# Minibinder design against a bacterial DapH/DapD/GlmU-related protein

The target is a bacterial DapH/DapD/GlmU-related protein.

Target sequence: MKRGCTILDAAPITIGDNCLLASGVVISTAGHPLDPVERAKGEEFAQAITIGNDVWFGANVTVCPGVTIGDNVVVGAGSVVVKDLPANSVCVGSPAKPIRYLQDGERKP

Starting binder: SHFDFYNMSIESAVELMLEITEYYAEEGGLKSEEGVNELTSVLEDLKDGKISISEADDMMYDLYEKYGEDDEQFAALIDMFLEMLFVLRRNQ

Every structure and binding outcome here is computed, and nothing has been measured.

Round 1. L88N is predicted to leave binding where it is. Neither leucine nor asparagine at this position in binder helix 4 keeps a steady contact with the target, which probably explains the indifference. The starting binder remains the reference, the best design so far and the base for the next mutation.

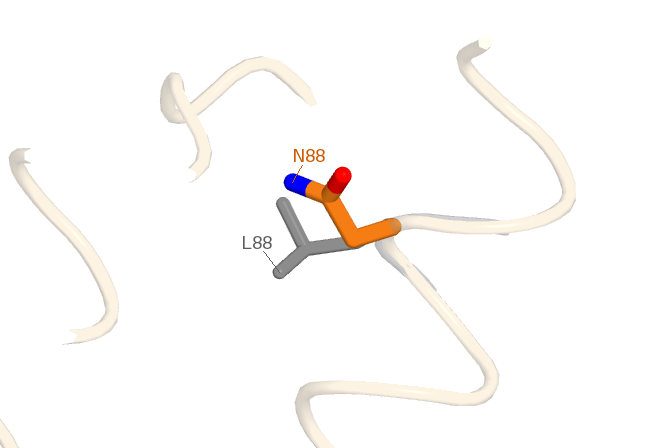
L88N, with no target residue near enough to draw; close-ups show old side chains in gray, new ones in orange and target residues in blue. Only one of the repeated predictions is pictured each time, with dashes for its possible hydrogen bonds; the discussion ignores those that don't recur across predictions.

Round 2. A76L seems, in the prediction, to hurt binding. Ala76 in binder helix 4 rests against the target's Ala59 and Asn60, whereas the leucine variant cannot be placed reliably on the target. A larger side chain may not fit against this loop. The mutation is dropped.

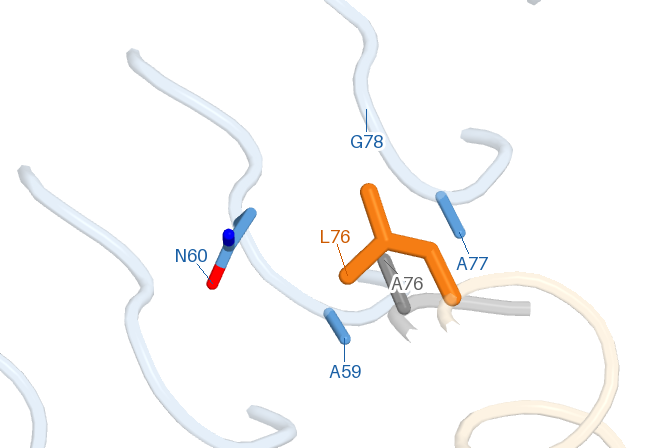
A76L beside target Ala59, Asn60, Ala77 and Gly78.

Round 3. The F5I, M80Q variant is expected to gain affinity. In the binder's N-terminal loop, Phe5 lies across target Asp54, Val55, Trp56 and Val74, while the smaller isoleucine keeps only Trp56. In helix 4, Gln80 stays against target Gly58 and Gly76, as methionine did, and adds hydrogen bonds to the backbone of Val75 and Ala77. An amide can pair with exposed backbone as methionine cannot, a plausible source of the gain, though neither mutation is tested alone. This becomes the reference.

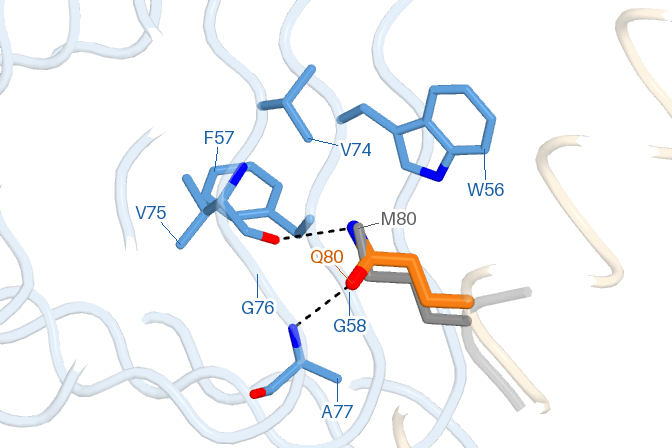
M80Q among target Trp56, Phe57, Gly58 and Val74 to Ala77.

Round 4. Carrying Y64F, the modelled complex appears as stable as the reference. Tyr64 in binder helix 3 has no lasting target contact, and phenylalanine reaches only the target's Met1, apparently too peripheral to matter. The reference is unchanged.

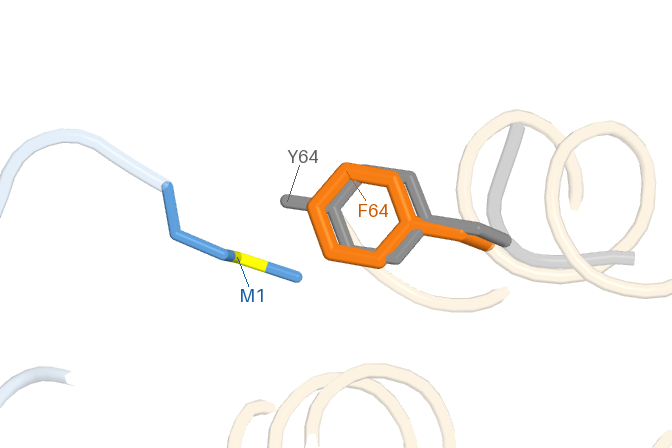
Y64F near target Met1.

Round 5. With F3Y, E83A and M84A, predicted binding goes down. Binder Tyr3 keeps phenylalanine's contacts with target Asn72 and Leu102, adding Asp104, Arg107 and a backbone hydrogen bond to Asn72. In helix 4, Ala83 gives up glutamate's salt bridge to target Lys2 and its contact with Trp56, touching Ala22 instead. Ala84 still meets Trp56, with less side chain to offer. The helix truncations may outweigh the loop's new contacts, but the effects cannot be separated. None is kept.

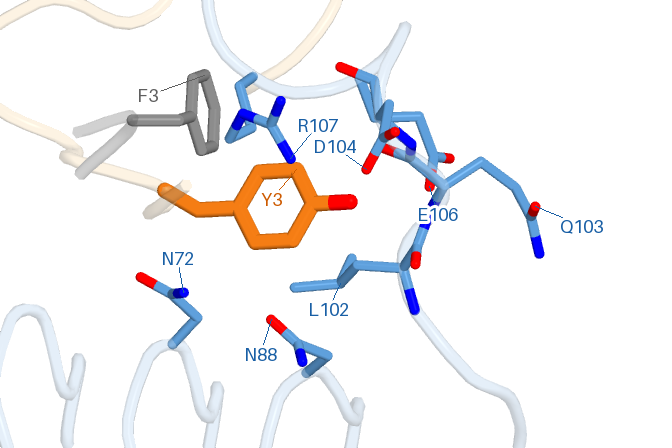
F3Y near target Asn72, Leu102, Asp104 and Arg107, with the old binder laid onto the new pose.

Round 6. A76V looks harmful to predicted binding. In the current reference, binder Ala76 only grazes target Ala59, Asn60 and Ala77, yet valine leaves the binding pose uncertain, as leucine did. Together they suggest that there is room here only for a small residue. Alanine stays.

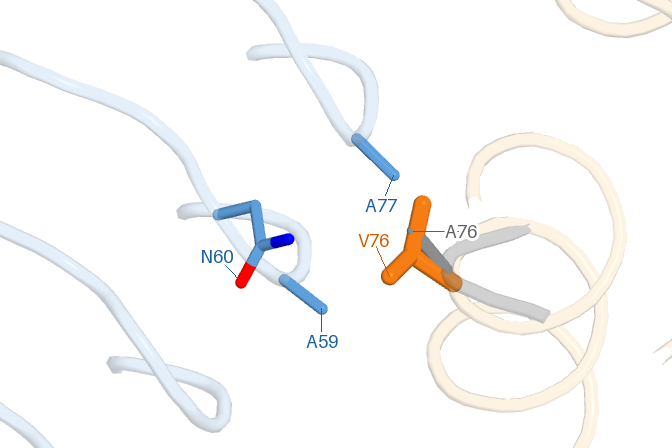
A76V beside target Ala59, Asn60 and Ala77.

Round 7. The F3I, D4N, S12T variant should gain affinity, by prediction. Binder Ile3 trades phenylalanine's packing against target Asn72 and Leu102 for a backbone hydrogen bond to Asn72 and contact with Glu106. Asn4 removes a negative charge close to target Asp54, probably easing repulsion. In helix 1, Ser12 only brushes target Arg100, whereas Thr12 hydrogen-bonds to Glu106. Binder Glu15 also gains a salt bridge to Arg100. The credit belongs to the set, which enters the reference.

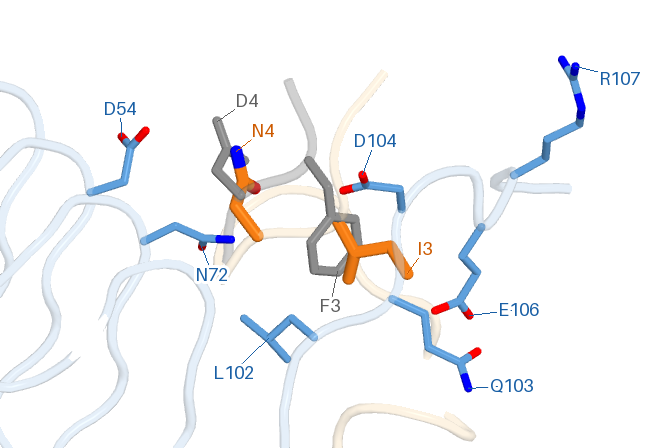
F3I and D4N near target Asp54, Asn72, Leu102 and Glu106.

Round 8. Carrying L16M, the computed complex appears more stable than the reference. Leu16 in binder helix 1 touches target Val90 and Arg100. Methionine keeps Val90, leaves Arg100 and reaches Trp56 and Val74. Its longer, flexible chain seems better suited to spanning these hydrophobic strand residues. Met16 is carried forward.

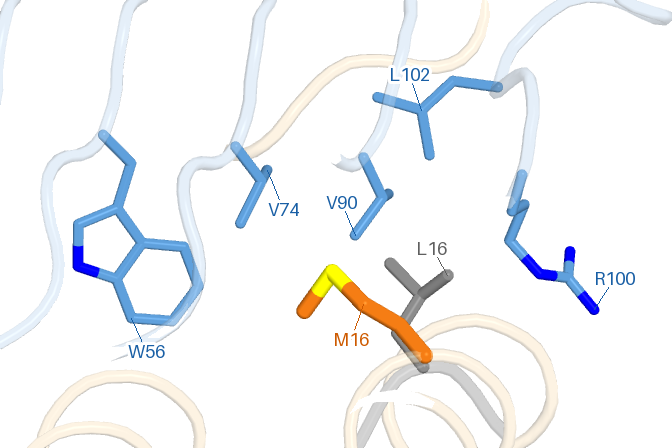
L16M among target Trp56, Val74, Val90, Arg100 and Leu102.

Round 9. Q73M lowers predicted binding. Gln73 in binder helix 4 hydrogen-bonds to the backbone of target Ala77, while methionine merely lies against Ala77 and Gly78. Nonpolar contact appears to be a poor substitute for that bond, even though binder Tyr24 regains a hydrogen bond to the backbone of target Gly93. Glutamine stays.

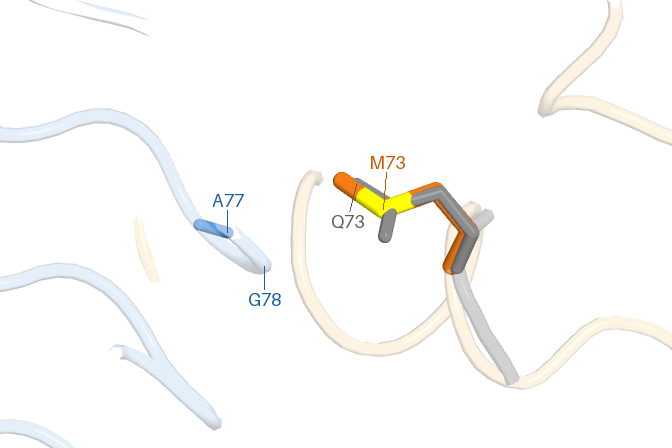
Q73M beside target Ala77 and Gly78.

Round 10. M8H, E15F and E72D together seem to hurt predicted binding severely. In the reference, Met8 in the binder's loop skims target Leu102, Glu15 forms a salt bridge with Arg100, and Glu72 in helix 4 forms one with Arg3 while hydrogen-bonding to Asn60. Phenylalanine removes a charge and aspartate shortens the reach of another, but the variant has no dependable pose from which to identify a cause. It is discarded.

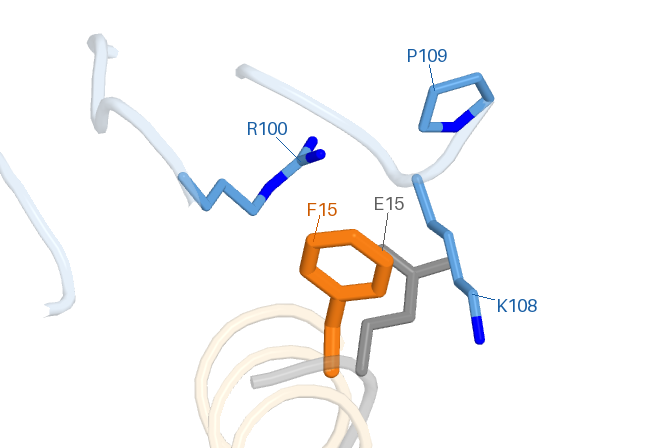
E15F near target Arg100, Lys108 and Pro109.

Round 11. The I20V, E72Q, Q80N variant is expected to lose much affinity. Binder Ile20 in helix 1 contacts target Gly76 and Val90, and valine is shorter. Gln72 lacks the charge that pairs with target Arg3, and Asn80 may be too short to reach the backbone of Val75 and Ala77. These remain possibilities, since no trustworthy pose emerges. The reference stands.

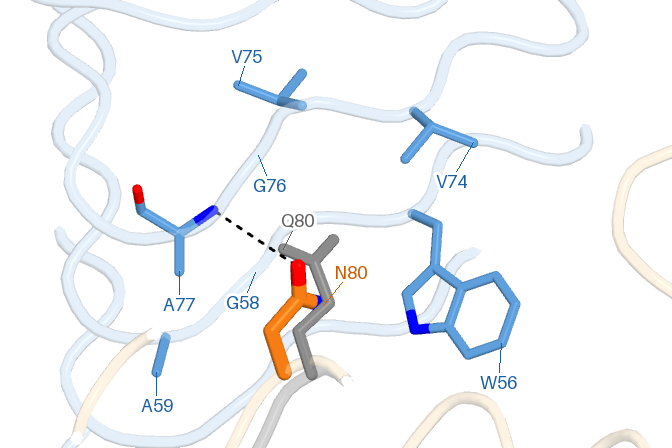
Q80N near target Trp56, Gly58, Ala59 and Val74 to Ala77.

Round 12. With E15D, the modelled complex appears about as stable as the reference. The shorter aspartate on the binder loses the salt bridge and only just reaches target Arg100. That bridge therefore looks dispensable, perhaps because it is exposed to water. Glu15 is retained.

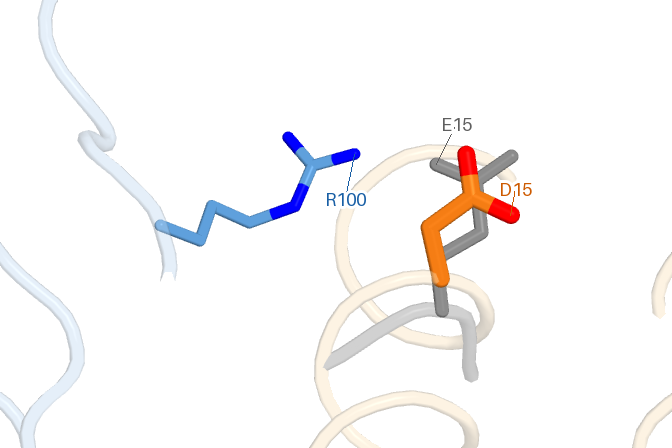
E15D beside target Arg100.

Round 13. With Y23F, Q80M and M84R, predicted binding falls sharply. Phe23 in binder helix 1 touches target Val92 and Gly93 just as tyrosine does. Met80 keeps glutamine's packing but loses the hydrogen bonds to the backbone of target Val75 and Ala77. Arg84 still meets target Trp56, but brings a charge to a largely hydrophobic patch. The loss fits a role for Gln80's amide, as in rounds 3 and 11, without isolating it. All three are dropped.

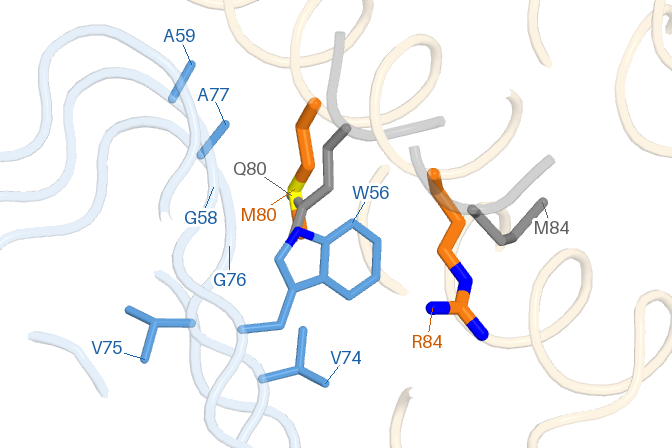
Q80M and M84R near target Trp56, Gly58, Val75 and Ala77.

Round 14. I20M seems to help binding in the prediction. Binder residue 20 shifts from target Gly76 and Val90 to Val90 and Val92, where an unbranched chain may settle better across the valines. Nearby, binder Tyr24 exchanges a hydrogen bond to target Ser79 for one to the backbone of Gly76, and binder Met8 now rests on Leu102. This variant becomes the reference.

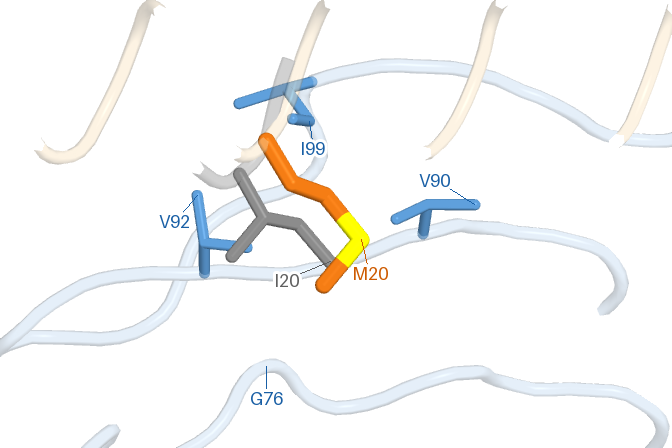
I20M among target Gly76, Val90, Val92 and Ile99.

Round 15. The Y6M, D79Y variant is predicted to lose a great deal of affinity. Tyr6 in the binder's loop hydrogen-bonds to the backbone of target Asn18 and lies against Asn18, Leu20 and Asp54, of which methionine keeps only Leu20. In helix 4, Asp79 has no steady contact, and tyrosine scarcely reaches target Ala22. Losing Tyr6 is the likelier cause, although the bulk of Tyr79 could contribute. Neither mutation is kept.

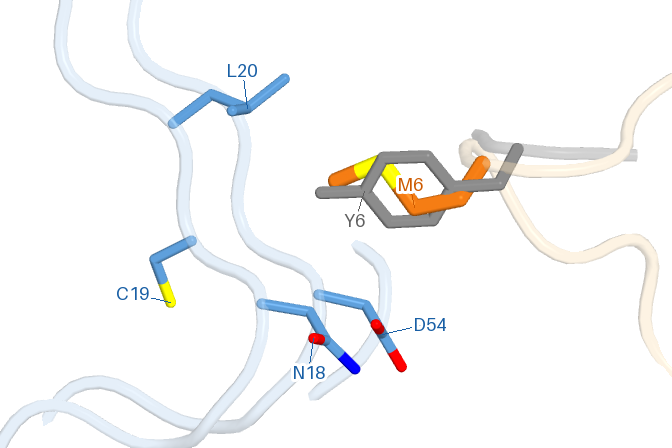
Y6M near target Asn18, Cys19, Leu20 and Asp54.

Round 16. Carrying E83D, the computed complex appears as stable as the reference. Either acidic residue at this position in binder helix 4 lies against target Trp56, so the extra length of glutamate seems unimportant. Glu83 is retained.

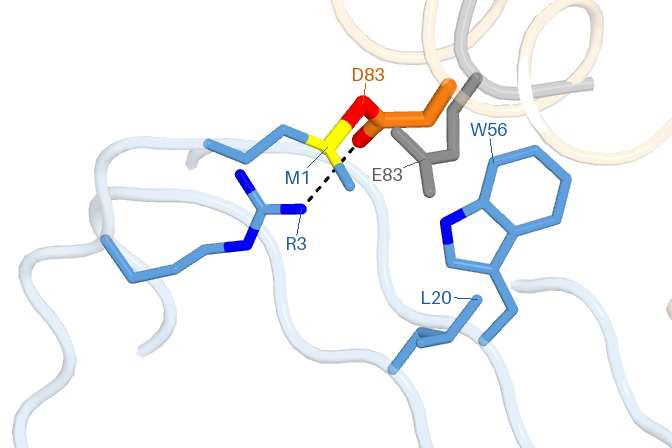
E83D near target Met1, Arg3, Leu20 and Trp56.

The best design is the one from round 14, carrying F3I, D4N, F5I, S12T, L16M, I20M and M80Q. It is predicted to bind far better than the starting binder, and its interface is modelled with confidence.

Final binder: SHINIYNMSIETAVEMMLEMTEYYAEEGGLKSEEGVNELTSVLEDLKDGKISISEADDMMYDLYEKYGEDDEQFAALIDQFLEMLFVLRRNQ

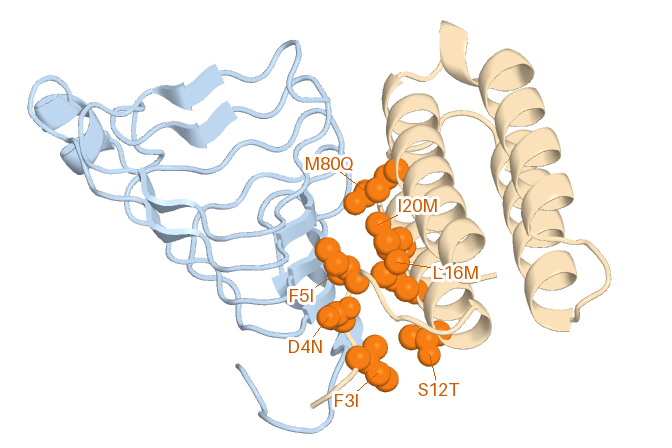
The final complex, with the target in pale blue, the binder in pale orange and side chains that differ from the start as orange spheres.

The predictions favor flexible hydrophobic side chains over the target's Val74, Val90 and Val92, with methionine at binder positions 16 and 20 each supported by a single mutation. Binder Ile5 and Met84 cover target Trp56, and Tyr23 lies against Val92 and Gly93.

The target's backbone from Val75 to Ala77 appears to want hydrogen-bond partners, supplied by binder Gln73, Gln80 and Tyr24. The evidence is direct for Gln73, while Gln80 changes only alongside other residues and Tyr24 is never mutated. Grouped mutations also point toward keeping binder Tyr6 against target Asn18, Glu72 near Arg3, and a neutral residue at position 4 beside Asp54.

The predictions argue against enlarging binder Ala76 or replacing the glutamines at 73 and 80 with methionine. The substitutions tried singly at binder positions 15, 64, 83 and 88 make little predicted difference.